The target is a GatB/YqeY domain-containing protein from Alphaproteobacteria.

Target sequence: MSLLSEIQKRSLELRKAKSPQASTLITLKGEMETRAKTLKPPRDLTDAEVIAEIKSTIKKVDENISIYEGRNMEDAASAAHAEKTLLEEFLPQQMSEDELRVFIQGKIDGGANMGQVMSGLKEERAGLYDGKQASGIVRGMLA

Starting nanobody, numbered sequentially along the chain: QVQLQESGGGLVQPGGSLRLSCAASGTDLSLNAMGWYRQAPGKERELVASISSRGKANYAESVEGRFTISRDNVKNTLYLQMNSLKPEDTAMYYCRDFDTGSWGQGTQVTVSS

In silico complex, binder last:
């Protein structure tokens, strides 16, 4: 079953339960469907693309949490945490910074340049790391 | 009315373990997203672990690998297993029900030699 299908199934479960969190997945699904229609040719998103969209959404939710907590908006912050926790159900276990550094160091020790390290991450660890974080670590190690 | 009651805190030596409990009433924990927070003296409350209604856990980097969040749906109780405790883990620990916004009263954890 594709990740899109899992999200659709979960969304239906939440609607049947009358959970306010159903709107989180309805919105996410709508955004992904719009992106799929704009592809050339139109196609369904791959699981990797869905994971990237979920991570992007979590980043926005995290920004909102920071704002709500800074303004002592407890109800909004609590709802945003519930939103994030739901989205995390669909992500594989993410690499820690230490795990990422170990992987990157191993590639560099084997003679890899920046492009080869990033290619190895994409081939061997797709969806398990933040690309901006990874590239920053690689630059720091190769400097 | 949702009520959350933490227990299991105490004084423990560095490297020790504690298991915190959060008993819930007025809500069904199996349906809700839950979290454990901590607040050290003079610091803001921080989220250390969360668990979805389907059991997906996530952790702050500072506790990952040492803490485990779980729940017992029969007892309607949330747990935080804390292993390899460090002095920096010293804090008041609170559980939270994200779906209702409710907080517990807190239980103190002190890690000191």
């Amino acid at each position: 079953m594709s990740l899109l299908s899992e999200i659709q199934k979960r969304s239906l479960e939440l609607r049947k339960a009358k959970s306010p969190q159903a709107s989180t997945l309805i919105t996410l699904k709508g955004e992904m469907e719009t992106r799929a229609k704009t592809l050339k040719p139109p196609r369904d998103l791959t699981d990797a693309e869905v994971i990237a969209e979920i991570k992007s959404t979590i980043k926005k939710v995290d920004e909102n949490i920071s704002i709500y907590e800074g303004r002592n908006m407890e109800d909004a912050a609590s709802a945003a945490h519930a939103e994030k926790t739901l989205l995390e159900e669909f992500l594989p276990q993410q690499m820690s910074e230490d795990e990422l550094r170990v992987f990157i160091q191993g590639k560099i020790d084997g003679g890899a340049n920046m492009g080869q390290v990033m290619s190895g991450l994409k081939e061997e660890r797709a969806g398990l790391y933040d690309g901006k974080q990874a590239s920053g670590i690689v630059r720091g190690m190769l400097a | 009315q949702v009520q959350l009651q933490e227990s299991g805190g105490g004084l423990v030596q560095p490297g020790g373990s504690l298991r915190l409990s959060c008993a819930a009433s007025g809500t069904d924990l199996s349906l809700n997203a839950m979290g454990w927070y901590r607040q050290a003296p003079g610091k803001e409350r921080e989220l250390v672990a969360s668990i979805s209604s389907r059991g997906k856990a996530n952790y702050a980097e500072s506790v990952e690998g040492r803490f485990t969040i779980s729940r017992d749906n029969v007892k309607n109780t949330l747990y935080l297993q804390m292993n390899s405790l460090k002095p920096e883990d010293t804090a008041m620990y609170y559980c939270r029900d994200f779906d209702t916004g409710s907080w517990g009263q807190g239980t103190q954890v002190t890690v000191s030699s």

Every structure and every effect on binding described here comes from computation, not experiment.

## Mutant 1: S53T and R54H

The S53T/R54H mutant is predicted to lose much of the starting design's affinity. In the binder's CDR2, Ser53 hydrogen-bonds to target Arg10. Arg54 forms a salt bridge with target Glu13 and lies against Glu89 and the like-charged Arg10. The mutant has no reliable pose, but a shorter, mostly neutral histidine seems a poor partner for Glu13.

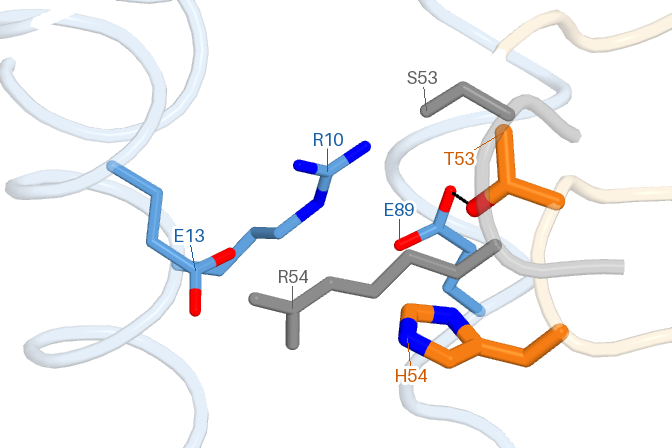
R54H and S53T near target Arg10, Glu13 and Glu89, with old side chains gray, new ones orange and target residues blue. Dashes in these pictures mark polar contacts in a single prediction; some don't hold up in repeat predictions, and the text doesn't count them.

## Mutant 2: I51F and F98W

I51F with F98W, compared with the best design so far, is predicted to reduce affinity sharply. Binder Ile51 only grazes target Thr85. Phe98, in CDR3, rests against target His81 and Ala82, and its backbone hydrogen-bonds to Ser78. The new pose is uncertain; either larger side chain could upset the fit.

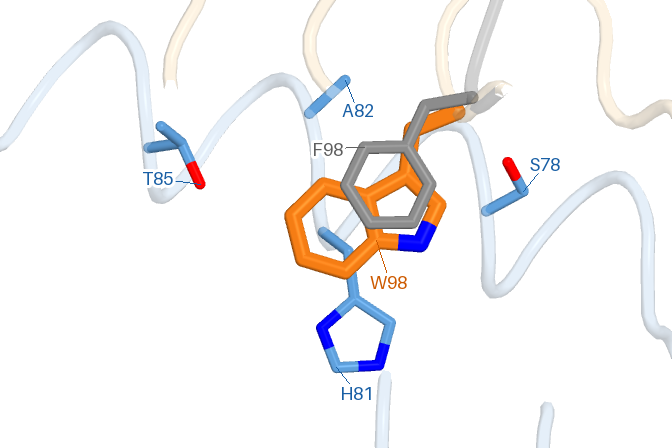
F98W near target Ser78, His81, Ala82 and Thr85.

## Mutant 3: A33T and R54L

The computed effect of A33T with R54L is a large decrease in binding. Binder Ala33, in CDR1, sits against target Thr85, where a branched threonine may lack room. Leucine at 54 has no charge to offer target Glu13. Without a dependable pose, both explanations are inferences.

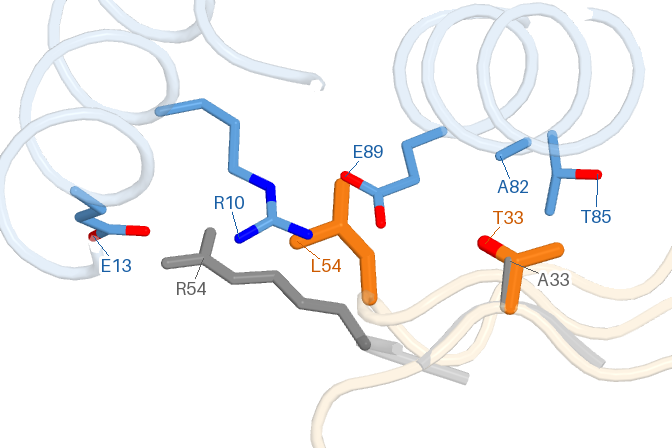
R54L and A33T, laid onto the earlier pose, near target Arg10, Glu13, Thr85 and Glu89.

## Mutant 4: R54S and F98H

Modelled binding after R54S and F98H is much weaker, and the binder cannot be placed with confidence. Serine lacks Arg54's reach toward target Glu13, while histidine offers target His81 and Ala82 a smaller, more polar ring than Phe98 does. Either change could be responsible.

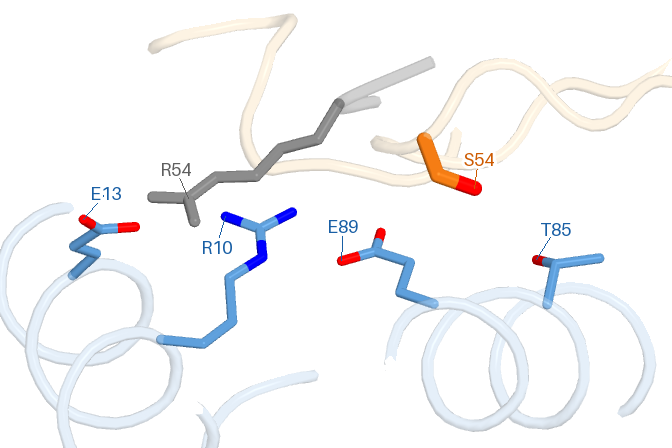
R54S near target Arg10, Glu13 and Glu89.

## Mutant 5: S53I and D97N

In the calculation, S53I with D97N appears to compromise binding severely. Isoleucine lacks the hydroxyl with which Ser53 can bond to target Arg10. Binder Asp97 only brushes target Ser78, though removing its charge might affect CDR3 itself. No trustworthy pose is available to test either idea.

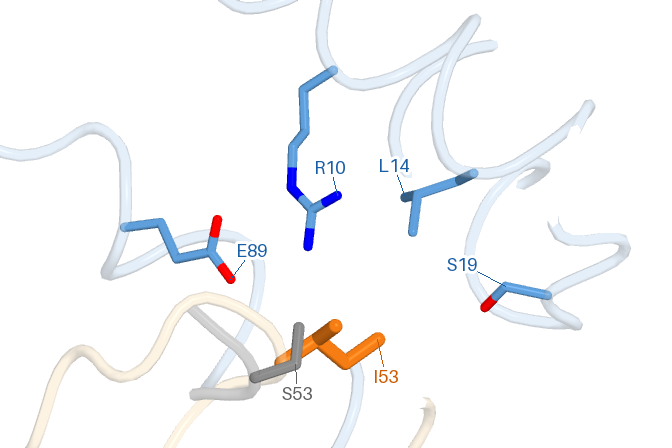
S53I near target Arg10, Leu14 and Glu89.

## Mutant 6: K56V and A57T

The K56V/A57T mutant is expected to lose a great deal of affinity. Binder Lys56 hydrogen-bonds to the backbone of target Glu88 and Leu91, where a helix gives way to a loop, and lies along Glu89. Ala57 has no lasting contact. The mutant's placement is unresolved, but valine's side chain cannot donate those bonds.

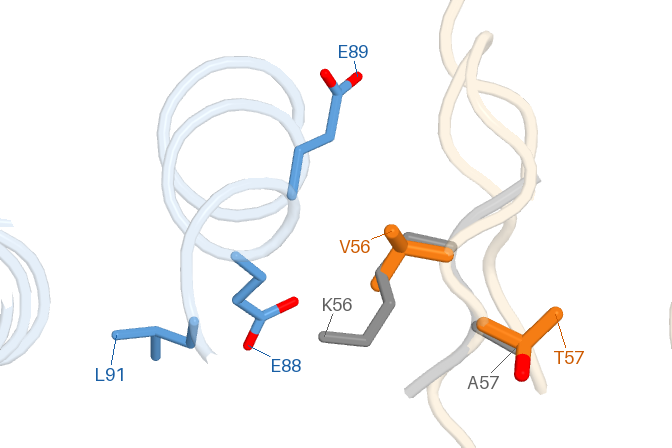
K56V and A57T near target Glu88, Glu89 and Leu91.

## Mutant 7: K56I and D97E

K56I with D97E is predicted to reduce affinity greatly, again without a credible pose. Glutamate keeps the charge of the peripheral binder Asp97, whereas isoleucine removes Lys56's amino group. Suspicion falls on position 56, since a positive hydrogen-bond donor suits the exposed carbonyls at a helix end.

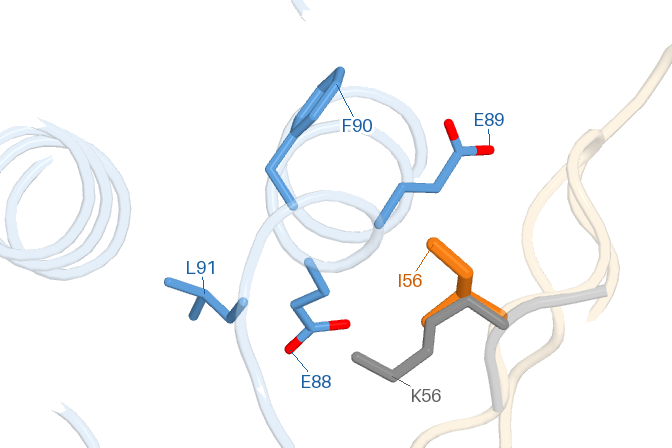
K56I, laid onto the earlier pose, near target Glu88, Glu89 and Leu91.

## Mutant 8: A33G and I51Q

The predicted effect of A33G with I51Q is a large increase in binding. Gly33 only skims target Thr85, and Gln51 has no steady contact, but binder Phe98 now rests against Thr85 too. Removing alanine's methyl may make room for the ring, although neither change is tested alone. Both are carried forward in the new best design so far.

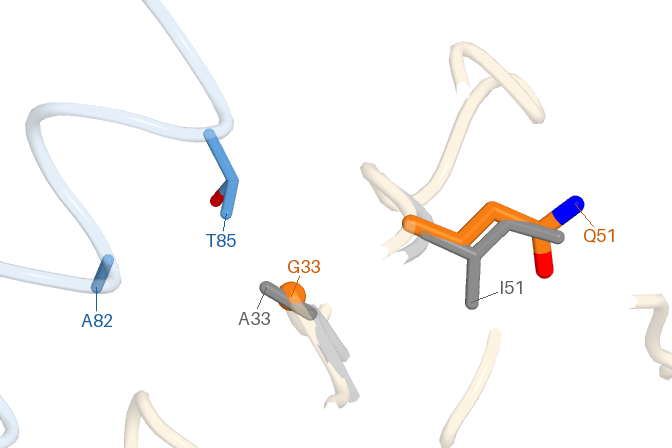
A33G and I51Q near target Ala82 and Thr85.

## Mutant 9: R54L and N58K

Computed binding after R54L and N58K is much weaker than for the best design so far. Binder Asn58 touches and hydrogen-bonds to target Glu88, an acid that should tolerate lysine. Losing Arg54's salt bridge to Glu13 seems the likelier cause, though the pose is too uncertain to show it.

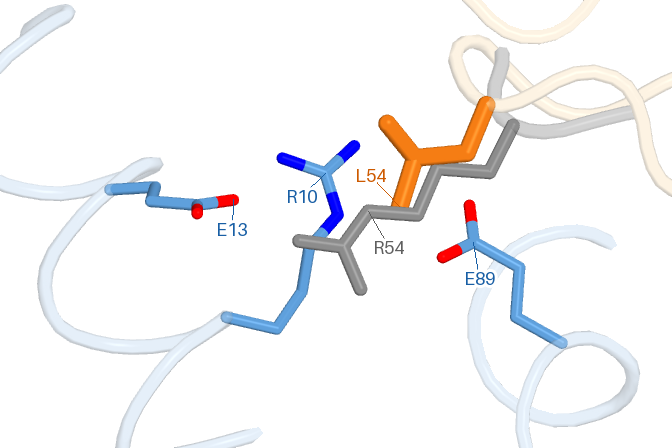
R54L near target Arg10, Glu13 and Glu89.

## Mutant 10: R54L and R96Q

In the model, R54L with R96Q appears to harm binding badly. Binder Arg96, in CDR3, lies against target Ser78, bonds to the backbone of Glu74 and pairs with its charge. The mutant has no convincing pose; removing both arginines plausibly costs attraction to this acidic surface.

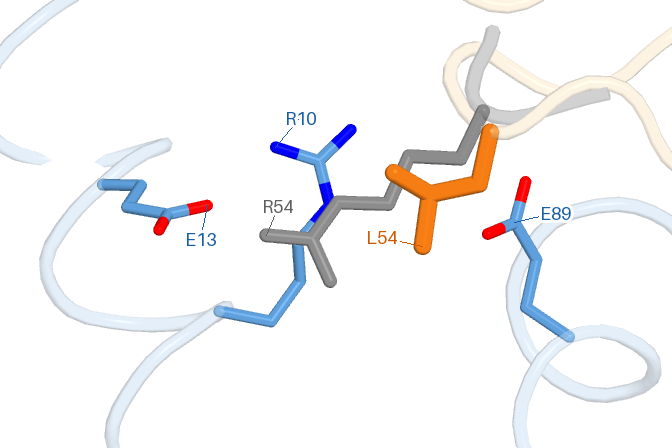
R54L beside target Arg10, Glu13 and Glu89.

## Mutant 11: N58K and G101N

The N58K/G101N mutant is predicted to gain affinity. Binder Gly101 hardly reaches target Ser78, whereas Asn101 settles against it and hydrogen-bonds to Asp75. Lys58 stays against target Glu88 without asparagine's hydrogen bond, and Arg96 loses its salt bridge to Glu74. The new CDR3 contacts may outweigh these losses, but the credit cannot be divided. Both changes enter the best design so far.

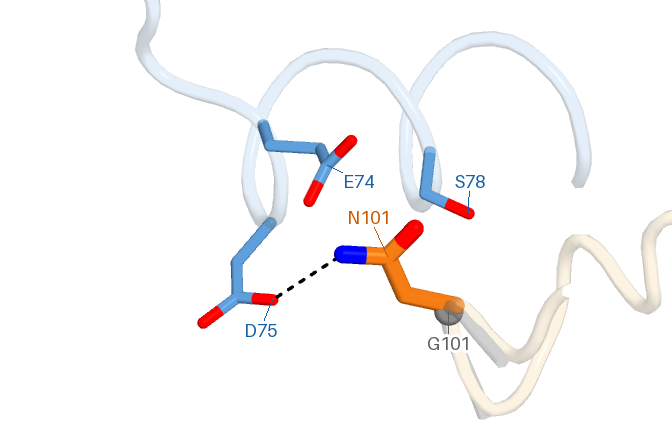
G101N near target Glu74, Asp75 and Ser78.

## Mutant 12: K56Y and R96H

K56Y with R96H, compared with the best design so far, is predicted to reduce affinity. Tyr56 keeps lysine's contact with target Glu88 and Glu89 but loses the backbone hydrogen bonds to Glu88 and Leu91. His96 hydrogen-bonds to target Ser78, against which arginine rests. Packing at 56 apparently does not replace the bonds, though the lost charge at 96 may also matter.

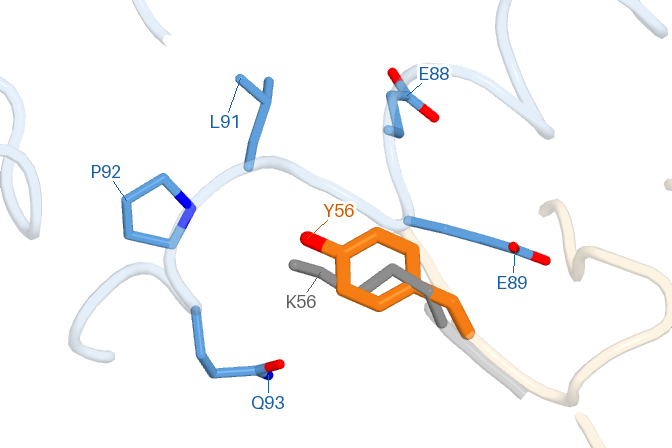
K56Y near target Glu88, Glu89 and Leu91.

## Mutant 13: L31K and F98L

The calculated effect of L31K with F98L is a steep drop in binding. Binder Leu31, in CDR1, makes only glancing contact with target Ala17, while Phe98 spans His81, Ala82 and Thr85. Leucine may cover that patch less well than a flat ring, but no reliable pose confirms this.

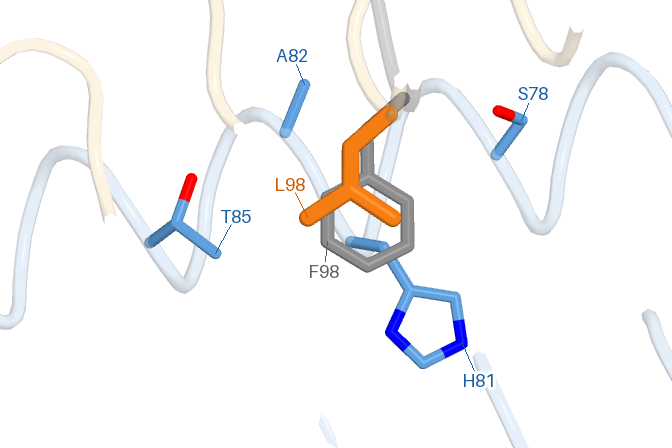
F98L, laid onto the earlier pose, near target Ser78, His81, Ala82 and Thr85.

## Mutant 14: S50N and R54Y

Predicted binding after S50N and R54Y is much weaker, with the pose left in doubt. Binder Ser50 lightly touches target Thr85 and Glu88, and asparagine may crowd them. Arg54, whose backbone now also bonds to target Glu89, gives way to a residue that is large but cannot form the Glu13 salt bridge.

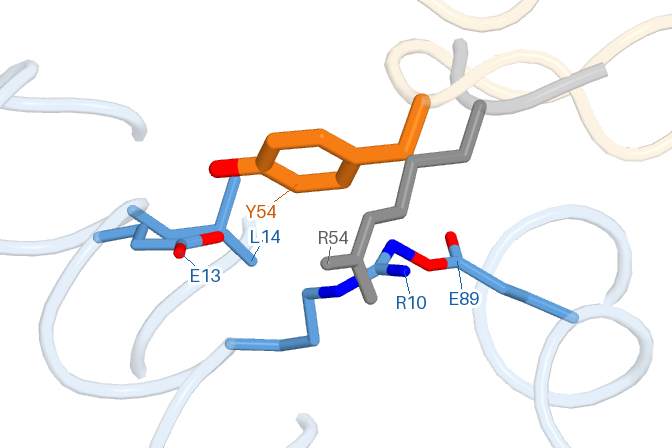
R54Y near target Arg10, Glu13 and Glu89.

## Mutant 15: G33R and S52K

By computation, G33R with S52K appears to compromise binding heavily. Binder Ser52 nestles against target Thr85 and Glu89, hydrogen-bonding to the latter, and Gly33 also faces Thr85. No dependable pose emerges. Long side chains probably do not fit this close to the helix, even with a charge suited to its glutamates.

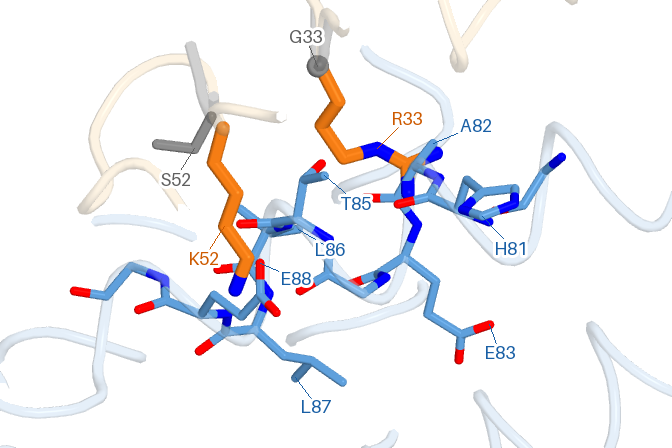
S52K and G33R, laid onto the earlier pose, near target Ala82, Thr85, Glu88 and Glu89.

## Mutant 16: G33H and S50G

The G33H/S50G mutant is expected to lose much of its affinity. Unlike glycine, His33 presses against target Gln21, Ala82, Thr85 and Leu86, while Gly50 gives up serine's light contacts. Binder Lys58 gains a salt bridge to target Glu88, and Lys56 no longer rests against that residue. These contacts do not readily explain so large a drop; burying a bulky polar ring may be costly.

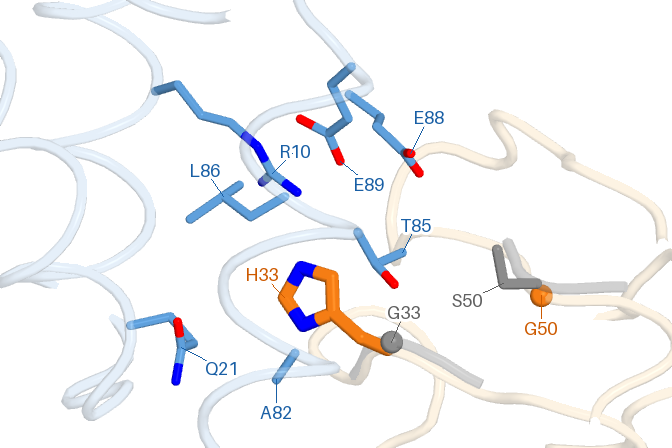
G33H and S50G near target Gln21, Ala82, Thr85, Leu86 and Glu88.

## Mutant 17: S50T and S52T

S50T with S52T is predicted to reduce affinity. Thr50 keeps serine's faint contacts, while Thr52 adds contact with target Glu88 but loses the hydrogen bond to Glu89. Binder Ser53 now bonds to Glu89, and Lys58 pairs with Glu88. However, Arg54 loses its backbone bond to Glu89, and Lys56 loses both its packing and its backbone bond with Glu88. The added methyls seem to shift CDR2 unfavorably.

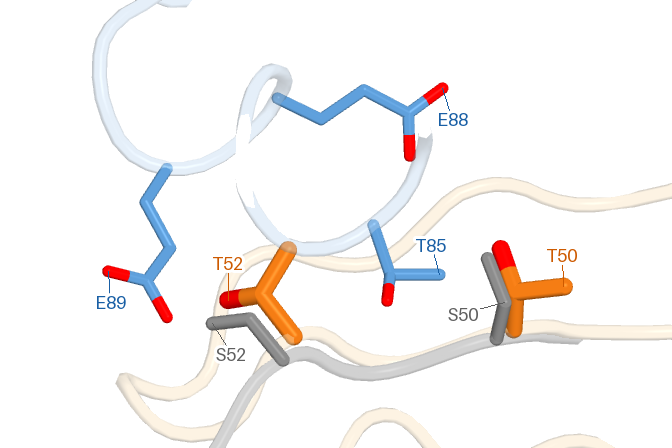
S52T and S50T near target Thr85, Glu88 and Glu89.

## What the target wants

The best design overall is mutant 11, carrying A33G, I51Q, N58K and G101N. Its interface is confidently modelled, and it is predicted to bind much more strongly than the starting nanobody.

Final sequence: QVQLQESGGGLVQPGGSLRLSCAASGTDLSLNGMGWYRQAPGKERELVASQSSRGKAKYAESVEGRFTISRDNVKNTLYLQMNSLKPEDTAMYYCRDFDTNSWGQGTQVTVSS

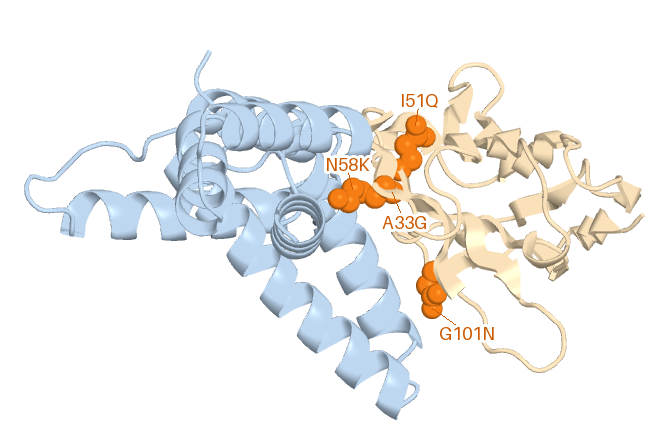
The whole final complex, with the target pale blue, the binder pale orange and side chains that differ from the start as orange spheres.

Because the changes come in pairs, preferences at single positions are inferred. In CDR2, the predictions favor small hydroxyl side chains, with Ser52 bonding to target Glu89 and Ser53 to Arg10. They also favor long, positive ones: Arg54 for target Glu13, and Lys56 for the backbone of Glu88 and Leu91. Lysine at 58 is accommodated beside Glu88.

In CDR3, they favor phenylalanine at 98 over target His81, Ala82 and Thr85, and a polar asparagine at 101 reaching Asp75, with Arg96 retained beside Ser78. Glycine at 33, introduced with Gln51, may leave Phe98 the room it needs.

The predictions argue against removing the charge at 54 or 56, replacing Ser53 or Phe98, and adding bulk at 33, 50 or 52, where extra contact with the target helix need not mean a better fit.